Q: What is the target, and where does the binder sit?

A: It is a DUF1499 domain-containing protein from Paludibaculum, possibly just one domain of it. The binder, a nanobody, is modelled against a patch of helix and neighbouring loops. Structures and outcomes here all come from prediction, with nothing measured at the bench.

Q: Each chain is numbered sequentially, without an antibody scheme. The target is: MLCPALLLLAALPAKPAGHCDSNPETAWCQAKTIFICARSGFMREAELERAIIQKPEFAKTGLVITRTQKDADLVLEVRRKPFTSQFTISVIDRRRQLLLGSDRSNSIGGHIEPKLANDFVRMLRANR

The starting nanobody is: EVQLVESGGGLVQAGGSLRLSCVASGITGNLEHMAWYRQPPGNERDWVATITGDITVYADSVKGRFTVSRDNAKNTLYLQMNSLEPEDTATYYCWDGIRRIWGQGTLVTVSS

Computed backbone of the complex, before any changes:
């Protein structure tokens, strides 16, 4: 006679849950790997990578940057609007080819890579 | 088969120091993306520090006091913990992000 009671944990009150606590099935929350795709000669991909890795918001996620796009759960794509200083950074669910989020920054007043890293971690904070 | 084994935990007085080690066995590559986590008694596992390549990143609560390092020749990840406080009391786990494995943990107790 096996009668183990499954203890259903009630939602804890008081603090907002993290996004993945309340909705763990999203692409943001299931992702383990990310591929960085910088499609602009006006930005150094290695510098963007370093700027992202240095962010605590990225480091705590456990996301691992992969060198192979086919192995990635997420793609971080950077494009420059031709003839402008404007850059768009987009996060894409690779398998579904769905845009999960995007933001824009410009290179006026400094290097673009730290600004794009900031844009990305804002999306991480909002969605993980 | 890859295994992570932590050591160096123990009882230490507040203000003291400890150095944790995490030895990886069965590794066929570098320890490129490694992290330390800790689980205080009765609480969730919290992120402490990450090392990716030569870049180290720390939780605000340990920045300036803790230093993570790696010796690839010995397949060992280190956590140097200085200026320890009672709130640092926890079981410390190392984590390999590429192979997605955890160590068994080592207990650190910081007394007043």
């Amino acid at each position: 006679m096996l009668c183990p009671a499954l203890l259903l944990l009630a939602a804890l009150p008081a603090k907002p849950a993290g996004h993945c606590d309340s909705n763990p099935e999203t692409a943001w929350c299931q992702a383990k790997t990310i591929f960085i795709c910088a499609r602009s000669g006006f930005m150094r991909e290695a510098e963007l990578e370093r700027a992202i890795i240095q962010k605590p918001e990225f480091a705590k996620t456990g996301l691992v940057i992969t060198r192979t796009q086919k192995d990635a759960d997420l793609v971080l794509e950077v494009r420059r609007k031709p003839f402008t200083s404007q850059f768009t950074i987009s996060v894409i669910d690779r398998r579904r080819q769905l845009l999960l989020g995007s933001d824009r920054s410009n290179s006026i007043g400094g290097h673009i890579e730290p600004k794009l890293a900031n844009d990305f971690v804002r999306m991480l904070r909002a969605n993980r | 088969e890859v295994q992570l084994v932590e050591s160096g935990g123990g009882l230490v007085q507040a203000g003291g120091s400890l150095r944790l080690s995490c030895v990886a066995s069965g590794i066929t590559g570098n320890l490129e993306h490694m992290a330390w986590y800790r689980q205080p008694p009765g609480n969730e596992r919290d992120w402490v520090a990450t090392i990716t390549g030569d870049i180290t990143v720390y939780a605000d609560s340990v920045k300036g006091r803790f230093t993570v390092s790696r010796d690839n020749a010995k397949n060992t990840l280190y956590l140097q913990m200085n200026s320890l406080e009672p709130e640092d009391t926890a079981t410390y786990y190392c984590w390999d992000g590429i192979r997605r494995i955890w160590g068994q943990g080592t207990l650190v107790t910081v007394s007043s």

Each variant is compared with the parent, the best design so far. What does N30D do in the binder's CDR1?

A: Asn30 has no steady contact with the target, and the variant performs about the same in silico. Aspartate finds no partner either, which probably explains the indifference. The parent stays.

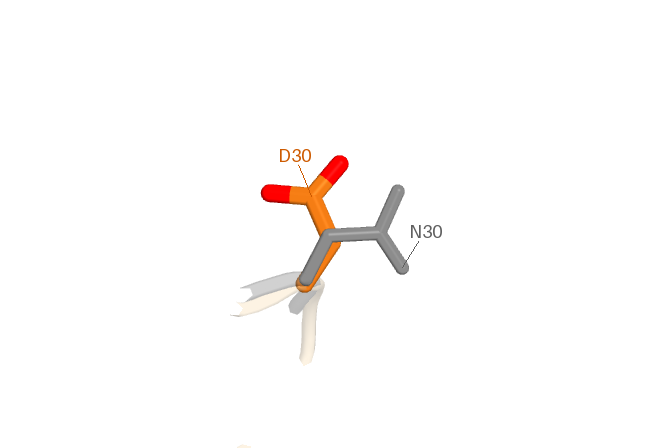
N30D, with no target residue near enough to draw; close-ups show the old side chain in gray, the new in orange and target residues in blue. Throughout, dashed lines are the polar contacts of just the one model drawn; some don't hold up in repeat predictions, and the text doesn't count them.

Q: What about G97N in CDR3?

A: Gly97 only grazes the target's Val64. The replacement is predicted to destabilize the complex greatly, and no reliable pose emerges. A short polar side chain may take up room without finding a partner.

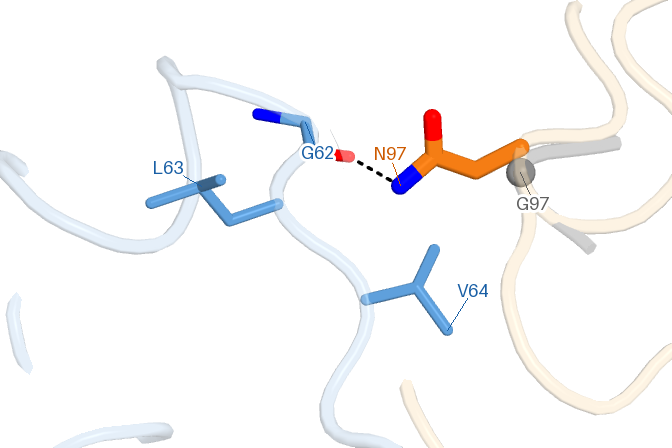
G97N with target residues Gly62, Leu63 and Val64.

Q: The binder's His33, in CDR1, rests against the target's Val64. How does H33Y fare?

A: It underperforms in silico. Tyrosine hydrogen-bonds to the backbone of the target's Ile65, but the pose shifts. The binder's Trp47 loses the target's Pro56 and Lys60, and its Thr50 loses a hydrogen bond to the target's Ala59 backbone. The new bond apparently cannot repay those losses.

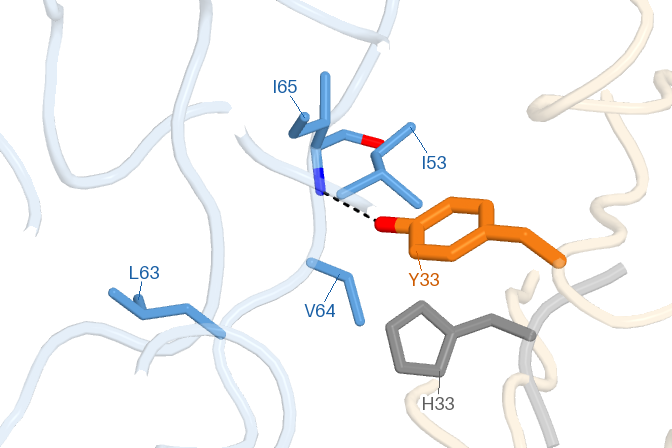
H33Y with target residues Ile53, Leu63, Val64 and Ile65.

Q: In CDR2, Ile55 lies against Arg50, Ile53 and Gln54 of the target's helix. What happens with I55W?

A: The variant underperforms badly in silico and has no dependable pose. The broad indole ring probably cannot fit where the compact isoleucine does.

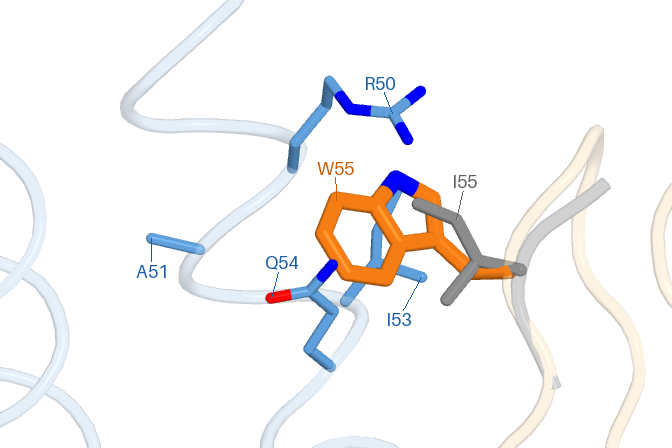
I55W laid onto the parent's pose, with target residues Arg50, Ala51, Ile53 and Gln54.

Q: And I55L, against those same three target residues?

A: A large destabilization is predicted, again without a trustworthy pose. Leucine matches isoleucine in size but branches one carbon farther out, so shape seems to matter as well as bulk.

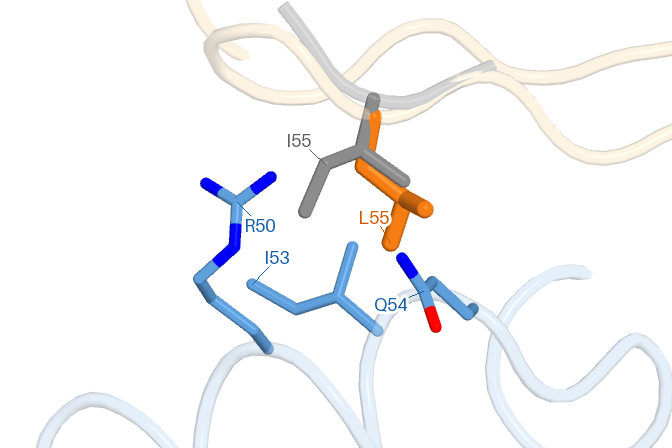
I55L laid onto the parent's pose, with target residues Arg50, Ile53 and Gln54.

Q: Nearby in CDR2, Thr52 touches the target's Ile53. What does T52S do?

A: In silico it falls far below the parent, and its placement is uncertain. Serine lacks threonine's methyl group, which may be what meets that hydrophobic target side chain.

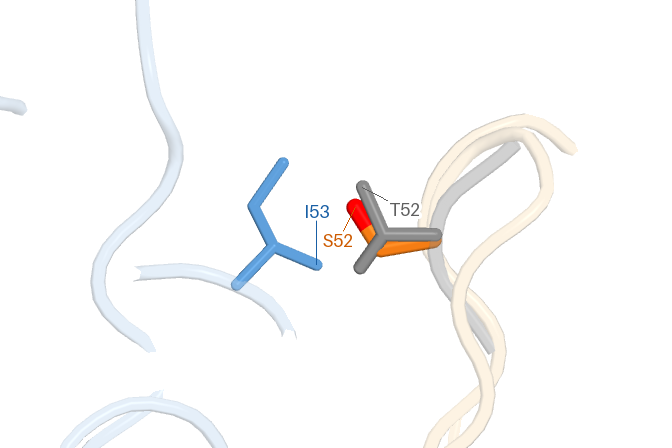
T52S laid onto the parent's pose, with the target's Ile53.

Q: How about H33L, replacing the ring that meets the target's Val64?

A: This is predicted to destabilize the complex severely, leaving no credible pose. A hydrophobic side chain alone does not seem to substitute for histidine's small polar ring.

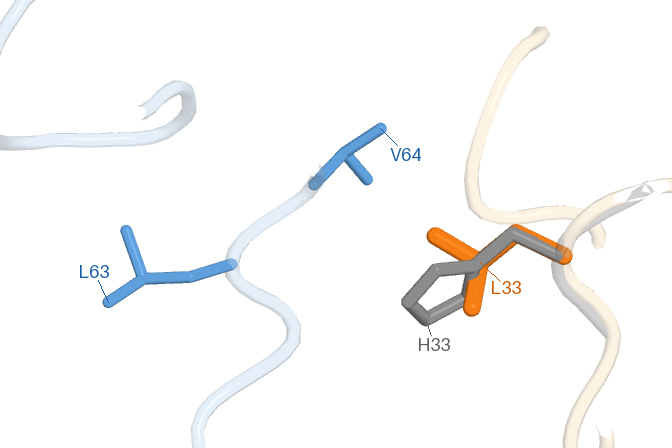
H33L laid onto the parent's pose, with target residues Leu63 and Val64.

Q: What if the threonine beside the target's Ile53 becomes leucine, T52L?

A: The variant underperforms in silico. Leucine only brushes Ile53, and the binder's Thr50 loses its hydrogen bond to the target's Ala59 backbone. The longer side chain may nudge CDR2 out of position.

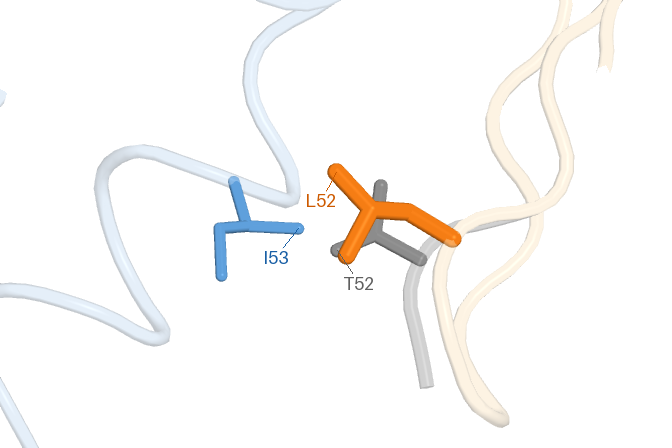
T52L with the target's Ile53.

Q: Val57 in CDR2 contacts the target's Gln54, Pro56 and Ala59. What comes of V57H?

A: The complex is predicted to be much less stable, with no settled pose. A larger, polar ring likely fits poorly against the nonpolar proline and alanine.

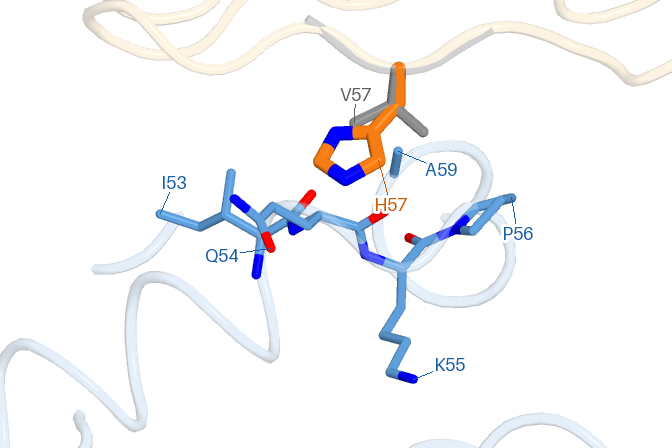
V57H laid onto the parent's pose, with target residues including Gln54, Pro56 and Ala59.

Q: What does G97F do, where glycine just reaches the target's Val64?

A: It underperforms by a wide margin in silico, and no convincing pose forms. A rigid ring may be hard to accommodate beside this target loop, and it cannot hydrogen-bond to the backbone there.

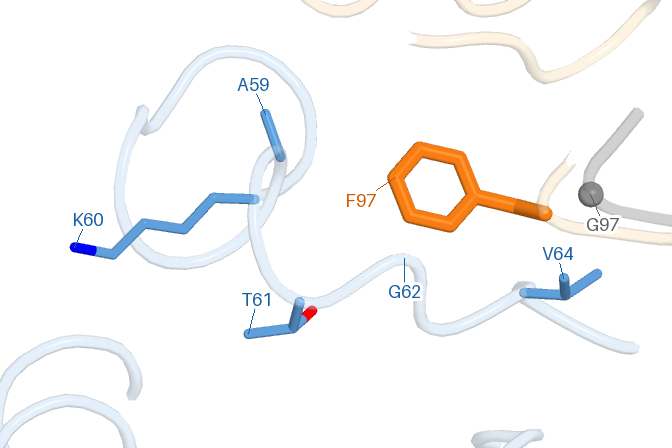
G97F with target residues Ala59, Lys60, Thr61, Gly62 and Val64.

Q: And H33F, another ring in place of the histidine on the target's Val64?

A: Strong destabilization is predicted, and the pose is unresolved. With tyrosine and leucine also falling short, the position seems to favor histidine's particular size and polarity.

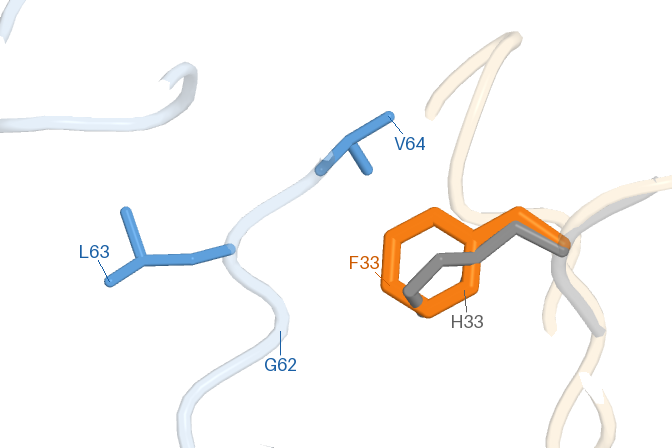
H33F laid onto the parent's pose, with target residues Gly62, Leu63 and Val64.

Q: How does G97R fare, given glycine's faint contact with the target's Val64?

A: It is predicted to stabilize the complex and becomes the parent. Arginine hydrogen-bonds to the backbone of the target's Leu63. The binder's Tyr37 gains a hydrogen bond to the target's Lys60 backbone and its Thr50 now packs against the target's Ala59, though its Ile55 loses the target's Gln54. Arginine's long, flexible chain probably delivers a donor to a spot that asparagine cannot reach and phenylalanine cannot satisfy.

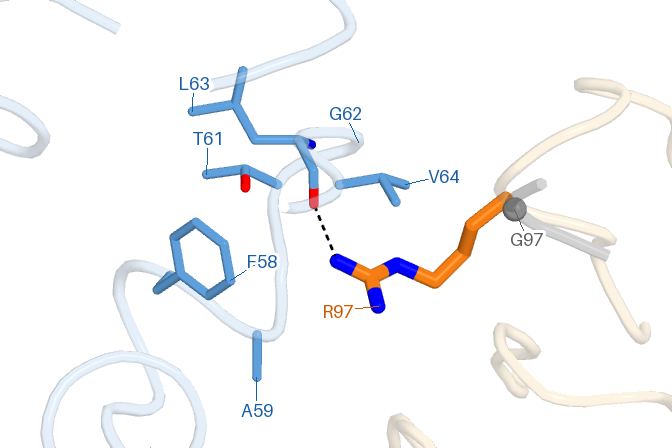
G97R with target residues including Gly62, Leu63 and Val64.

Q: In this parent, Ile55 touches the target's Arg50 and Ile53. What does I55L do here?

A: It underperforms in silico, though less sharply than before. Leucine contacts the target's Ile53 and Gln54 but gives up Arg50. Isoleucine's branching appears to suit this helix better in both backgrounds.

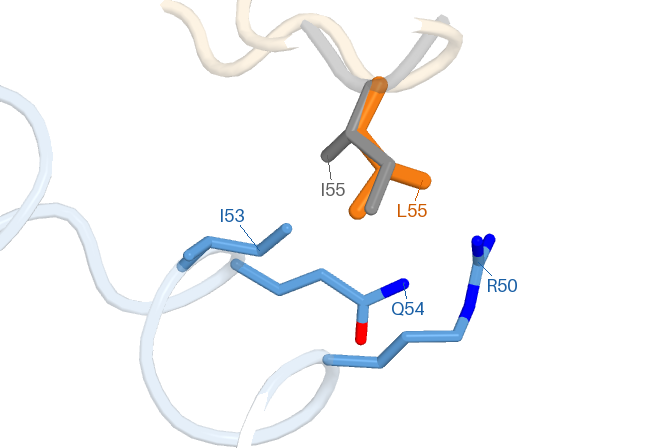
I55L with target residues Arg50, Ile53 and Gln54.

Q: Thr50 in CDR2 both packs against the target's Ala59 and hydrogen-bonds to its backbone. What about T50F?

A: The replacement is predicted to destabilize the complex heavily, with no reliable pose. Phenylalanine removes the hydroxyl and probably crowds a close contact.

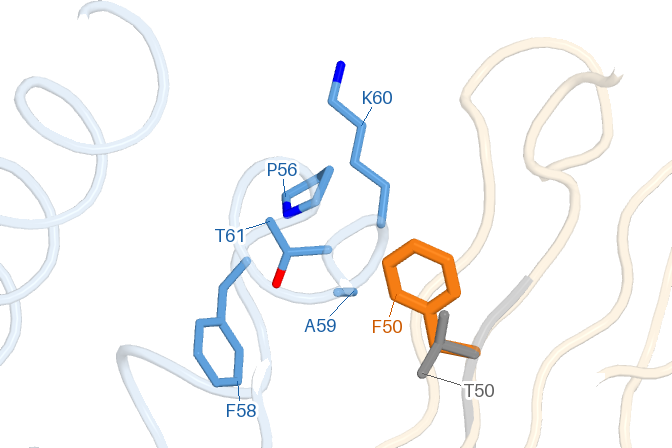
T50F laid onto the parent's pose, with target residues including Phe58, Ala59 and Lys60.

Q: What does T52V make of threonine's contact with the target's Ile53?

A: This variant outperforms the parent in silico and takes its place. Valine keeps that contact, and the binder's Arg100 gains a hydrogen bond to the target's Lys32 backbone. Valine has threonine's shape with a methyl in place of the hydroxyl, which plausibly suits a hydrophobic neighbour. Serine and leucine both lack that compact branching.

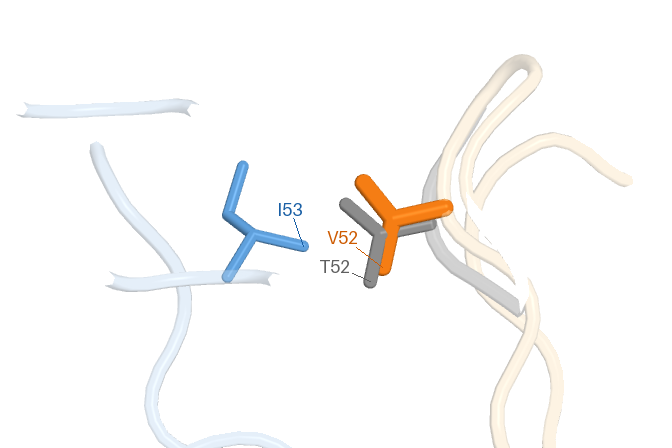
T52V with the target's Ile53.

Q: And T50S, at the threonine that packs and hydrogen-bonds at the target's Ala59?

A: It underperforms greatly in silico. Serine keeps both interactions, and the binder's Arg97 even adds a hydrogen bond to the Ala59 backbone, so the contacts do not explain the drop. Threonine's methyl may help hold the hydroxyl in position.

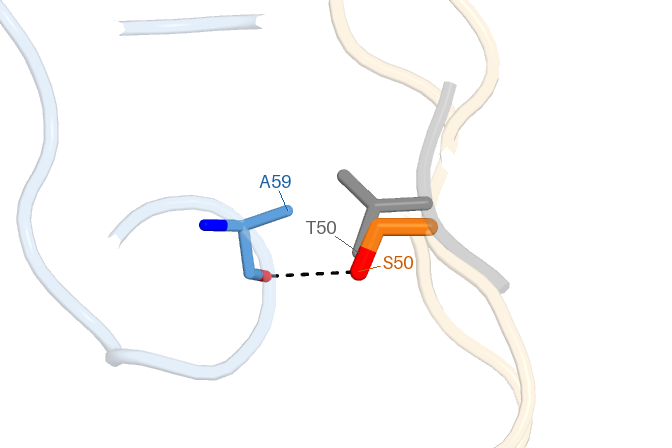
T50S with the target's Ala59.

Q: How does T50V affect the same two interactions with the target's Ala59?

A: The prediction is a large destabilization. Valine still packs there but cannot make the hydrogen bond, and the binder's Tyr37 loses its bond to the target's Lys60 backbone. Together with serine, this suggests the position needs both hydroxyl and methyl.

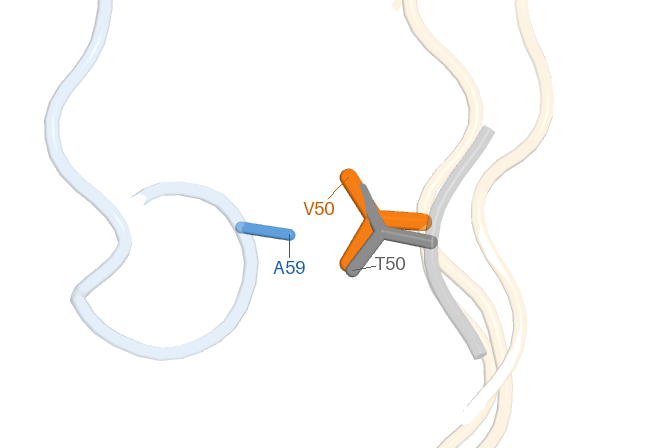
T50V with the target's Ala59.

Q: Which design is best overall?

A: The one carrying G97R and T52V. It far outperforms the start in silico, although its predicted interface is only moderately confident. Its sequence is: EVQLVESGGGLVQAGGSLRLSCVASGITGNLEHMAWYRQPPGNERDWVATIVGDITVYADSVKGRFTVSRDNAKNTLYLQMNSLEPEDTATYYCWDRIRRIWGQGTLVTVSS

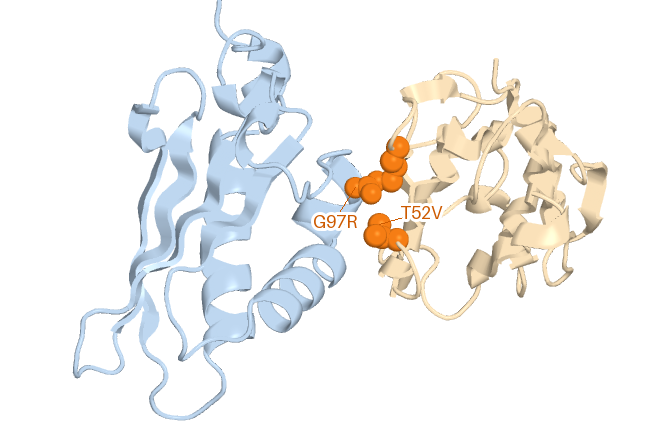
The final complex, with the target pale blue, the binder pale orange and side chains that differ from the start as orange spheres.

Q: What does this target want from a binder?

A: The predictions favor compact, beta-branched side chains along the target's helix: the binder's Val52 on Ile53, its Ile55 on Arg50, Ile53 and Gln54, and its Val57 on Gln54, Pro56 and Ala59. They also favor hydrogen bonds to the target's backbone, from the binder's Thr50 to Ala59, its Tyr37 to Lys60 and its long Arg97 to Leu63.

The modelled interface also relies on residues never varied here. The binder's Trp47 covers the target's Pro56, Ala59 and Lys60, while its Trp95 and Ile98 meet the target's Gly62 and Val64. Salt bridges join the binder's Glu44 and Asp54 to the target's Lys15 and Arg50, respectively. The binder's Arg100 bonds to the backbone of the target's Lys32 and Gly62, despite the like charge of that lysine.

The predictions argue against rings at binder positions 50, 55, 57 and 97, asparagine at 97, leucine at 52 or 55, serine at 50 or 52, and valine at 50. They also favor keeping the binder's His33, even though it makes no clear contact in the final model.